# Side-chain replacements in an antibody Fv against a DUF2007 protein

## Sequences and site

The target is a DUF2007 domain-containing protein from Oligoflexus tunisiensis, possibly a single domain of it: MITLFETYDRIQADMLKSQLEELGIKAHIYTTDVGGVQPSLAYVTPIKVLVLQEQIEDARRVLSDMGF

The starting binder is an antibody Fv: VH: QVQLVQSGAEVKKPGASVKVSCKASGYTSRFSLQSWVRQAPGQGIEWMGWIVVGYNFLNYAQKVQGRVTMTTDRSTSTAYMDLRSLRSDDTAVYYCARYDFPPGSRSSSDYGLEVWGQGTTVTVSS VL: DVVMTQSPLSLPVTLGQPASISCRSSQSLLNSNGNTYLNWFQQRPGQSPRRLIYKVSNRASGVPDRFSGSGSGTDFTLKISRVEAEDVGFYYCMQFLGYTMTFGGGTKVEIK

Backbone model:
């Protein structure tokens, strides 16, 4: 799977995943927990929405249609 | 500046339904989170749910799940909250509140219920 | 569900004096993205609520600098450095860490 979209907004990520799956595009949310034992600023990363490489062009059309 | 204008006051009997509208005016983001809350007389604020405007992506408070339906109409910039099987303890002022998502994928949203409607009084009495 | 507990329930104050309102959550409000989703709202008599503070300490647009927020984890405070007559009303904390919103029970600020 490859990265389609990155955001710090959990609702944007979940909404995009829901819309992709409604259109038959498999999507996965990847996050890193910032509550670990290390300083939190060192671990803050964006939420990633991942799709299959063979579906990336269809997924990009969905992004464009949603206005991302 | 976004403004939210809600429908007028309603008086209902127990067992009826009410549908409150919330119309946005002014420039809005392509994505907006529309929340509904209520406030019974002399009480605090109770969250009822939110919906992303223009998408069927929503979450209802457990206390009203099964009795509430939230919808939007992007063509009229209006959100709706339909509450069914009304009881006397549904008597409250109902507020809509909106958060417009910032443009771009790198923005961090605050979800803070930035803009509020004027409120809609719903009275449920026999 | 995240429970939000405010204290005090009623806060009589003298004009020009400071006021402090406490809010406690049943679990940490720190998100994995590094933000803490704690908000404060003001509701003046007969009016809709308005946002005062978001993400613990950020003042919303148009909010006077006499309002400040602080705290972390589960313990949060709203301070008014010098209470003015227009500050009378109810104050609510609210969390939006996950997918549900939870308000505190409210604090009534009134002039002695």
């Amino acid at each position: 799977m490859i990265t389609l979209f990155e955001t710090y907004d959990r609702i944007q990520a979940d909404m995009l995943k829901s819309q992709l799956e409604e259109l038959g595009i498999k999507a996965h949310i990847y996050t890193t927990d910032v509550g670990g034992v290390q300083p939190s600023l060192a671990y803050v990363t964006p939420i990633k929405v991942l799709v299959l490489q063979e579906q990336i062009e269809d997924a990009r059309r969905v992004l464009s249609d949603m206005g991302f | 500046q976004v403004q939210l204008v809600q429908s007028g006051a309603e008086v209902k009997k127990p067992g009826a339904s009410v549908k409150v509208s919330c119309k946005a005016s002014g420039y809005t983001s392509r994505f907006s989170l529309q929340s509904w809350v209520r406030q019974a007389p002399g009480q605090g604020i109770e969250w009822m749910g939110w919906i992303v405007v223009g998408y069927n992506f929503l979450n209802y408070a457990q206390k009203v799940q099964g009795r509430v339906t939230m919808t939007t109409d992007r063509s009229t910039s209006t959100a709706y909250m339909d509450l069914r099987s009304l009881r006397s303890d549904d008597t409250a002022v109902y507020y809509c509140a909106r958060y417009d998502f910032p443009p771009g994928s790198r923005s961090s949203s605050d979800y803070g219920l930035e803009v509020w409607g004027q409120g809609t009084t719903v009275t449920v009495s026999s | 569900d995240v429970v939000m507990t405010q204290s005090p329930l009623s806060l009589p104050v003298t004009l020009g004096q400071p006021a402090s309102i406490s809010c406690r959550s049943s679990q940490s409000l720190l998100n994995s993205n590094g933000n803490t989703y704690l908000n404060w709202f003001q509701q003046r008599p007969g009016q809709s609520p308005r946002r005062l503070i978001y993400k613990v300490s950020n003042r919303a647009s148009g909010v006077p600098d006499r309002f400040s927020g602080s705290g972390s984890g589960t313990d949060f405070t709203l301070k008014i450095s010098r209470v003015e007559a227009e500050d009378v009303g109810f104050y609510y904390c609210m969390q939006f860490l996950g997918y549900t919103m939870t308000f505190g029970g409210g604090t009534k600020v009134e002039i002695k």

Binder residues are marked HC (heavy chain) or LC (light chain) and numbered sequentially along each chain, while unmarked residues belong to the target. All structures and binding effects reported here come from computation, not experiment.

The site centres on a helix bearing Arg10, Ile11, Gln12, Asp14 and Met15. It extends to the preceding strand and loop (Phe5 to Asp9) and to the C-terminal Met66, Gly67 and Phe68. Each round modifies the incumbent, the best design so far, and is judged against it.

## Round 1: HC Ser109Ile

HC Ser109, in CDR-H3, hydrogen-bonds to Asp9. With isoleucine in its place, the predicted binding outlook is neutral, and the starting design remains the incumbent. Isoleucine has no hydroxyl but packs against Asp9, which may offset the lost bond.

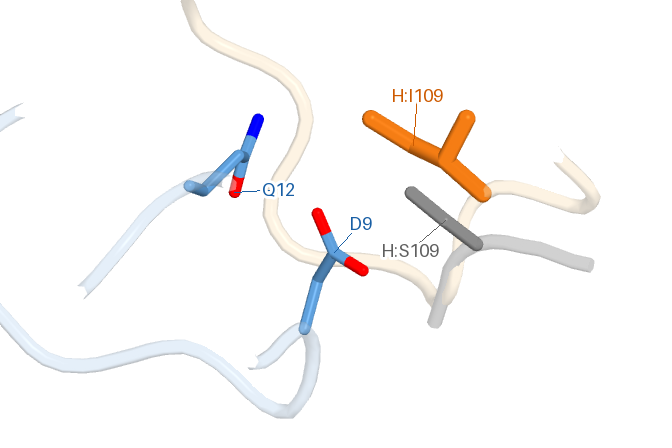
HC Ser109Ile beside Asp9 and Gln12, with the old side chain gray, the new one orange and target residues blue. In every panel, a dashed line is a polar contact in that particular model; some don't hold up in repeat predictions, and the text doesn't count them.

## Round 2: LC Ser32Asn

LC Ser32, in CDR-L1, only grazes Thr32, Asp33 and Val34. The model estimates that asparagine leaves binding essentially unchanged, and it is not retained. It brushes Ala42 and Tyr43 instead, apparently trading one marginal contact for another.

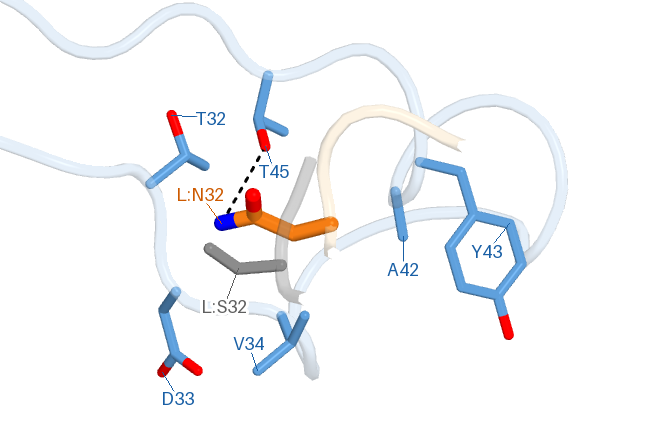
LC Ser32Asn with Thr32, Asp33, Val34, Ala42 and Tyr43.

## Round 3: LC Asn33Gln

The neighbouring LC Asn33 hydrogen-bonds to the backbone of Tyr8. The glutamine variant roughly keeps the incumbent's predicted strength and is set aside. The longer amide gives up that bond and rests on Ile47, perhaps an even exchange.

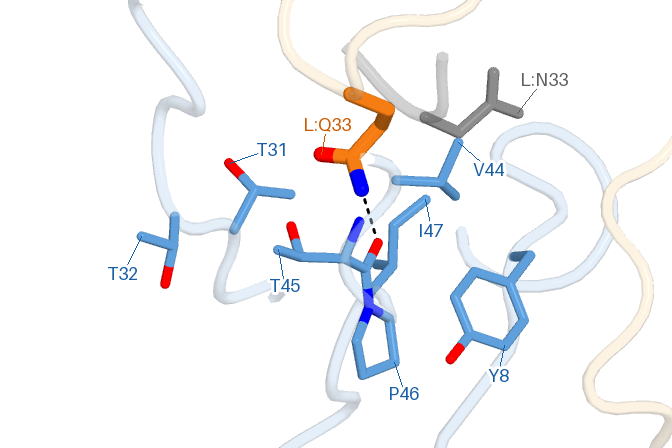
LC Asn33Gln with Tyr8, Pro46 and Ile47.

## Round 4: HC Ser105Val + LC Ser32Trp

HC Ser105 lies against Phe5 and makes a backbone hydrogen bond to Thr7, while LC Ser32 has only its glancing contacts. The variant's computed affinity is similar to the incumbent's, so neither replacement is kept.

Valine packs on Phe5 and Glu6 without the Thr7 bond, and tryptophan covers Asp33, Val44, Pro46 and Ile47. HC Arg106 also gains a salt bridge to Glu6 and contact with Tyr8. The contacts do not explain why this broader footprint brings no advantage.

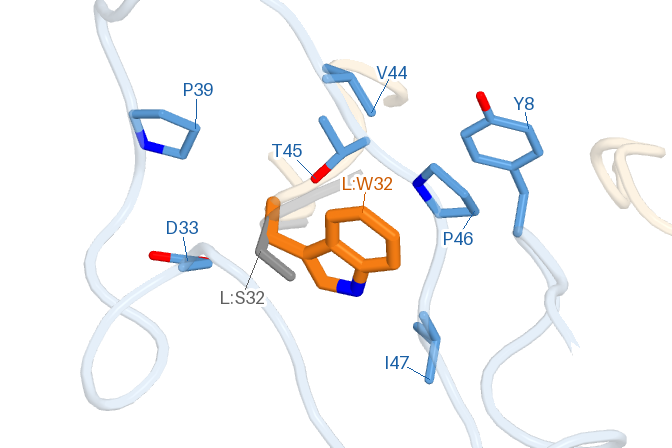
LC Ser32Trp with Asp33, Val44, Pro46 and Ile47.

## Round 5: HC Phe31Leu + HC Pro102Ile

HC Phe31, in CDR-H1, packs against Met15, Met66 and Phe68, and HC Pro102, in CDR-H3, scarcely reaches Gln12. By the calculation, the pair appears to boost binding greatly, and the variant becomes the incumbent.

Leucine keeps only the Met15 contact, and isoleucine remains marginal at Gln12. Nearby, HC Phe101 gains Met15 while leaving Asp9, and HC Pro103 settles onto Gly67 and Phe68. A smaller residue at HC 31 may make room for CDR-H3, or removing a proline may let that loop reshape. Neither replacement can be credited alone.

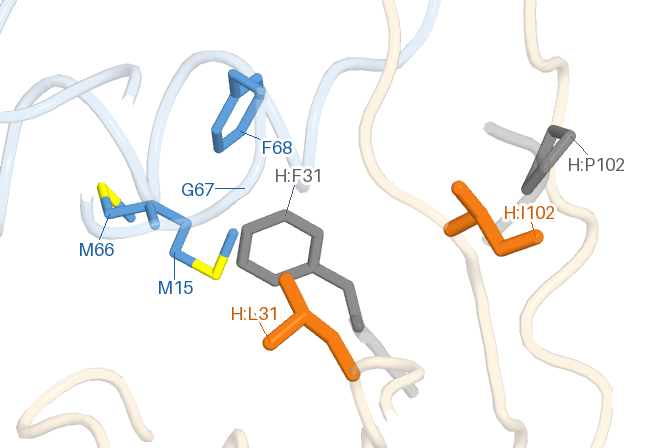
HC Phe31Leu + HC Pro102Ile with Met15, Met66, Gly67 and Phe68.

## Round 6: HC Ser109Asn + LC Phe96Tyr

HC Ser109 now only skims Asp9 and Gln12, and LC Phe96, in CDR-L3, makes a backbone hydrogen bond to Arg10. The predicted outlook for this pair is strongly negative, and it is discarded.

Asparagine packs on Asp9, but tyrosine holds no stable contact, and the bonds from HC Gly104 to Gln12 and LC Asn33 to Tyr8 disappear. Since HC 109 tolerated isoleucine earlier, the tyrosine is a plausible but unproven cause.

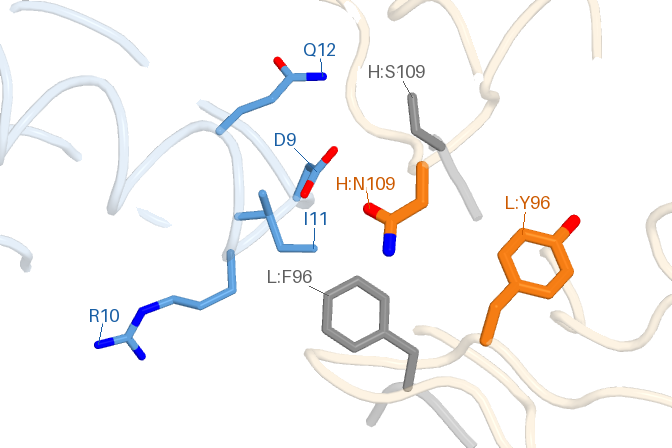
HC Ser109Asn + LC Phe96Tyr with Asp9, Arg10, Ile11 and Gln12.

## Round 7: HC Ser107Ala + LC Asn31Lys

Both original residues are peripheral, HC Ser107 near Asp9 and Gln12 and LC Asn31 near Arg10. The model estimates that the replacements diminish binding, so the incumbent stands.

Alanine makes no lasting contact, lysine merely grazes Val37, and LC Phe96 and LC Leu97 lose their backbone bonds to Arg10. A positive charge introduced near that arginine may be unfavorable, although its effect is not isolated.

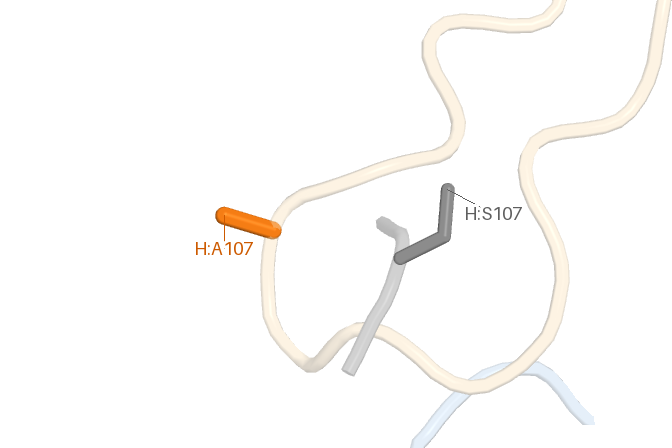
HC Ser107Ala, with the old binder superposed on the new pose and no target residue close enough to draw.

## Round 8: HC Pro103Glu

HC Pro103 rests on Gly67 and Phe68. The glutamate variant loses much of the incumbent's predicted strength and is rejected. No reliable pose emerges, so its contacts are unknown. A flexible, charged side chain is probably a poor substitute for a rigid, nonpolar ring beside Phe68.

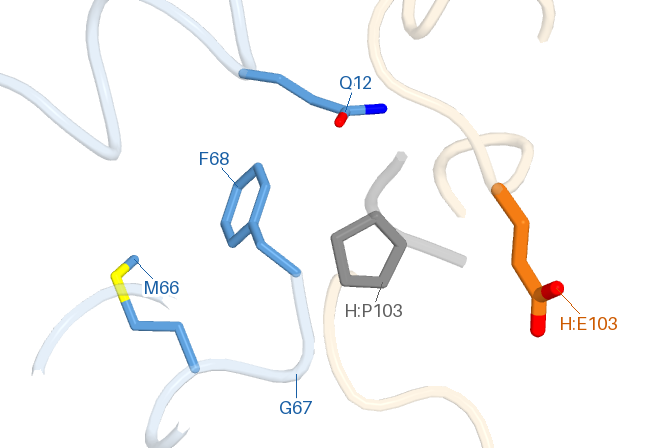
HC Pro103Glu superposed on the earlier design's pose, with Gln12, Met66, Gly67 and Phe68.

## Round 9: LC Tyr37Phe

LC Tyr37, in CDR-L1, has only slight contact with Arg10. Without its hydroxyl, computed affinity is far lower, and tyrosine stays.

Phenylalanine is equally marginal at Arg10, so the direct contacts offer no explanation. However, HC Phe101 slips from Met15 toward Asp9 and Ile11, HC Pro103 leaves Gly67, and HC Gly104 loses Gln12. The hydroxyl may therefore support CDR-H3 indirectly.

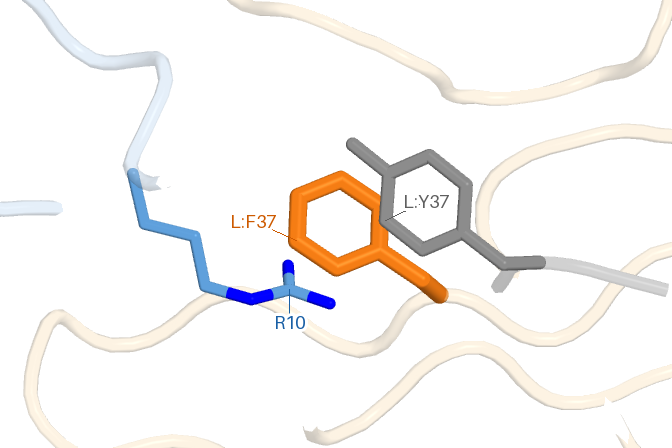
LC Tyr37Phe beside Arg10.

## Round 10: HC Phe57Met + HC Tyr111Val

HC Phe57, in CDR-H2, lies along Asp14, Met15 and Ser18. HC Tyr111, in CDR-H3, hydrogen-bonds to Asp9 and packs on Asp9 and Ile11. In the model, replacing both appears to compromise binding severely, and the variant is dropped. It yields no trustworthy pose. Losing both rings and the hydroxyl plausibly weakens the hold on the helix, but the individual costs cannot be separated.

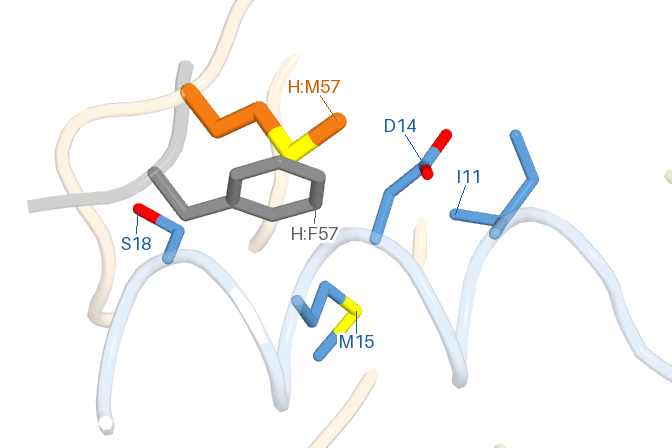
HC Phe57Met with Ile11, Asp14, Met15 and Ser18.

## Round 11: HC Gly104Arg + LC Gly34Ile

HC Gly104 makes a backbone hydrogen bond to Gln12, and LC Gly34 just reaches Tyr43. The predicted outlook for the pair is negative, and both glycines remain.

Isoleucine packs on Val44, but arginine finds no stable partner, and HC Pro103 leaves Gly67 and Phe68. Glycine permits backbone angles that other residues resist, so either replacement could distort its loop.

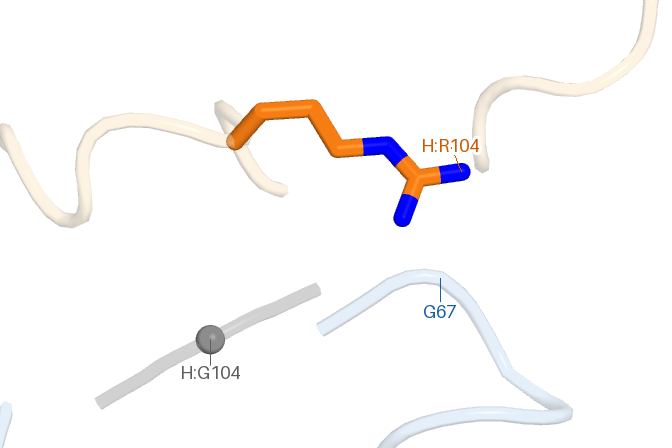
HC Gly104Arg near Gly67, with the old binder superposed on the new pose.

## Round 12: HC Gly104Phe + LC Asn31Tyr

Here HC Gly104, with its Gln12 bond, is replaced together with LC Asn31, at the fringe of Arg10. The model estimates a large loss of binding, and the pair is rejected.

Tyrosine packs on Arg10, but phenylalanine only brushes Glu6 and Tyr8, the pose shifts, and HC Phe101 leaves Met15. Both bulky replacements of HC Gly104 forfeit the Gln12 bond, suggesting little room there, although neither is tested alone.

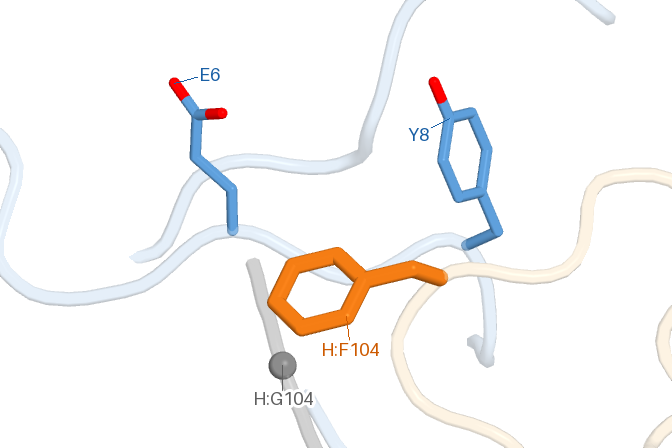
HC Gly104Phe near Glu6 and Tyr8, with the old binder superposed on the new pose.

## Round 13: HC Ile102Pro + HC Pro103Arg

HC Ile102 grazes Gln12 and HC Pro103 packs on Gly67 and Phe68, so these replacements move the proline one position earlier. The predicted interaction is much weaker than the incumbent's, which is retained.

The restored proline makes a backbone bond to Gln12, but HC Gly104 loses its own, and arginine hardly reaches Gly67. Together with the glutamate result, this suggests that HC 103 suits proline better than a long, charged residue of either sign.

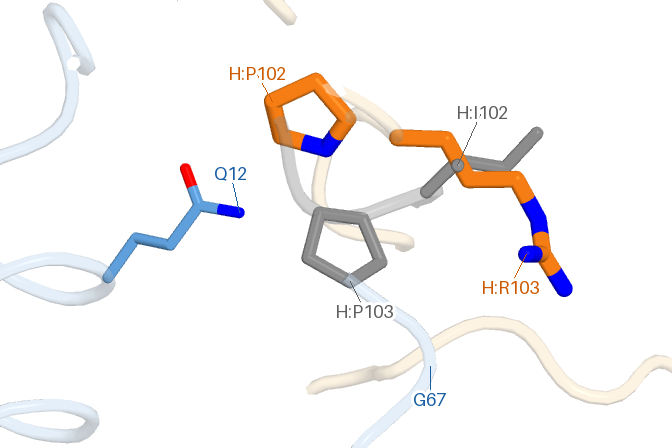
HC Ile102Pro + HC Pro103Arg near Gln12 and Gly67, with the old binder superposed on the new pose.

## Round 14: HC Phe57Trp

This round enlarges the HC Phe57 ring that lies on Asp14, Met15 and Ser18. Computed affinity is far lower, and phenylalanine is kept. Tryptophan still meets Asp14 and Met15 but exchanges Ser18 for Ile11. Given the earlier methionine variant, the position may need phenylalanine's particular shape rather than hydrophobicity alone.

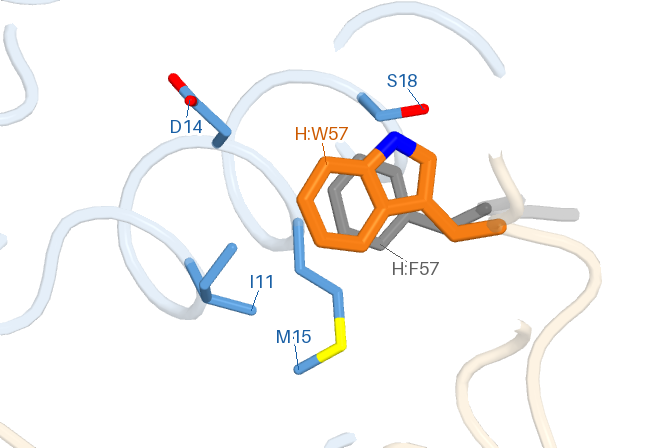
HC Phe57Trp with Ile11, Asp14, Met15 and Ser18.

## Round 15: HC Tyr111Trp

HC Tyr111 combines packing on Asp9 and Ile11 with a hydrogen bond to Asp9. By the calculation, tryptophan appears to weaken binding sharply, and it is not adopted. The packing survives but the bond does not. This points to the hydroxyl, which the earlier valine also lacks, though the larger ring may contribute.

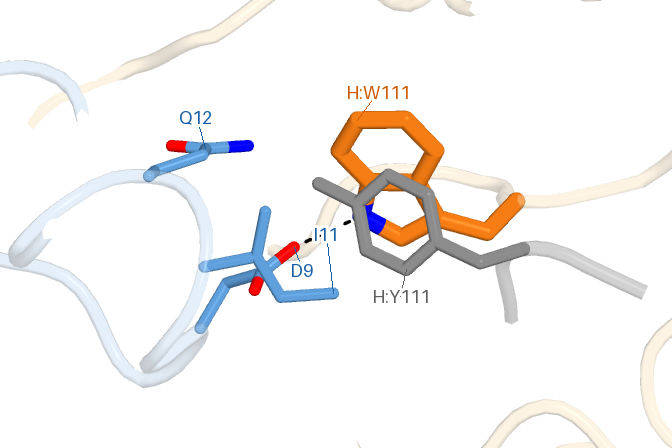
HC Tyr111Trp with Asp9, Ile11 and Gln12.

## Round 16: HC Ser108Ala

HC Ser108, in CDR-H3, has no persistent contact with the target. The predicted outlook for alanine is positive, and this variant becomes the incumbent. Alanine packs against Tyr8 and Asp9. Its methyl group can probably approach the target without the cost of burying an unpaired hydroxyl.

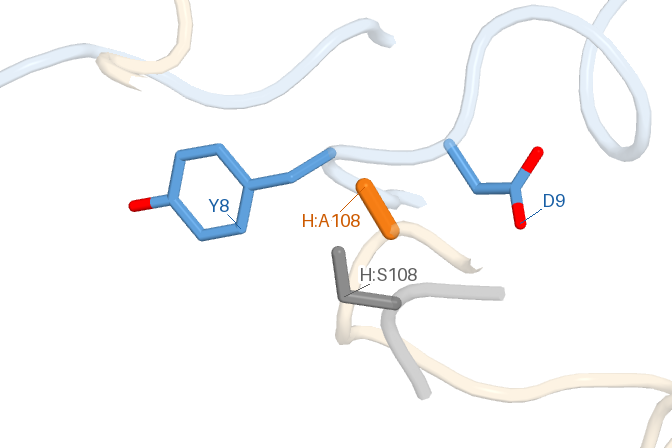
HC Ser108Ala with Tyr8 and Asp9.

## Round 17: HC Tyr55Phe + HC Ile102Pro

HC Tyr55, in CDR-H2, packs on Gln19 and Met66, and HC Ile102 now makes a backbone hydrogen bond to Gln12. The model estimates that the pair greatly diminishes binding, so the incumbent stands.

Phenylalanine trades Gln19 for Met15, and proline makes no lasting contact. The backbone bonds from HC Gly104 to Gln12, and from HC Ser105 and HC Arg106 to Thr7, are lost. Both returns to proline at HC 102 fare badly, consistent with a constrained loop, but each comes with another replacement.

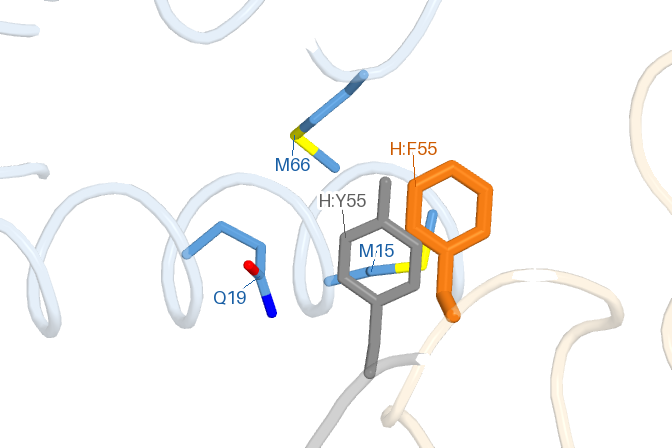
HC Tyr55Phe with Met15, Gln19 and Met66.

## The resulting design

The best design carries HC Phe31Leu + HC Pro102Ile + HC Ser108Ala: VH: QVQLVQSGAEVKKPGASVKVSCKASGYTSRLSLQSWVRQAPGQGIEWMGWIVVGYNFLNYAQKVQGRVTMTTDRSTSTAYMDLRSLRSDDTAVYYCARYDFIPGSRSASDYGLEVWGQGTTVTVSS VL: DVVMTQSPLSLPVTLGQPASISCRSSQSLLNSNGNTYLNWFQQRPGQSPRRLIYKVSNRASGVPDRFSGSGSGTDFTLKISRVEAEDVGFYYCMQFLGYTMTFGGGTKVEIK

It is predicted to bind far better than the starting Fv, although the modelled interface is only moderately confident.

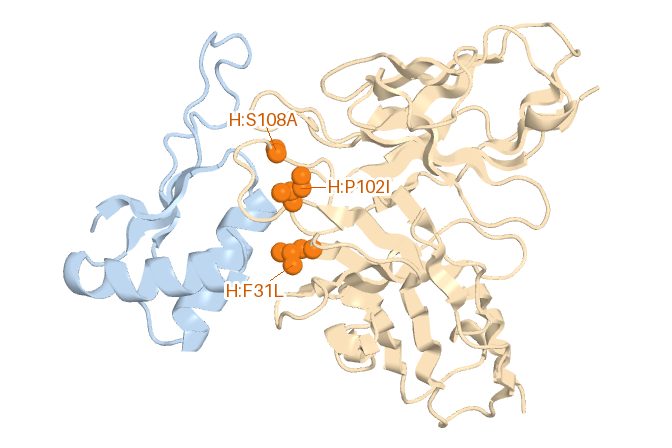
The final complex, with the target pale blue, the binder pale orange and side chains that differ from the start as orange spheres.

## What the target asks of a binder

On the helix, the predictions favor closely fitted hydrophobic side chains. HC Leu31, HC Val52, HC Phe57 and HC Phe101 surround Met15, and HC Trp50 covers Ile11. Tyrosines serve the acidic residues, with HC Tyr111 bonding to Asp9 and LC Tyr99 to Asp14, while the backbone of LC 96 to 98 holds Arg10.

In CDR-H3, the predictions favor isoleucine at HC 102 (paired with leucine at HC 31), proline at HC 103 against Gly67 and Phe68, glycine at HC 104 beside Gln12, and alanine at HC 108 against Tyr8. This loop makes backbone bonds to Thr7, Tyr8, Asp9 and Gln12, and HC Arg106 forms a salt bridge with Glu6.

The predictions disfavor charge at HC 103, tryptophan at HC 57 or HC 111, and loss of the LC Tyr37 hydroxyl. Bulk at HC 104 and a return to proline at HC 102 are also suspect, on evidence from paired replacements only. Extra contact through LC 32 or LC 33 brings no predicted gain in the variants tried.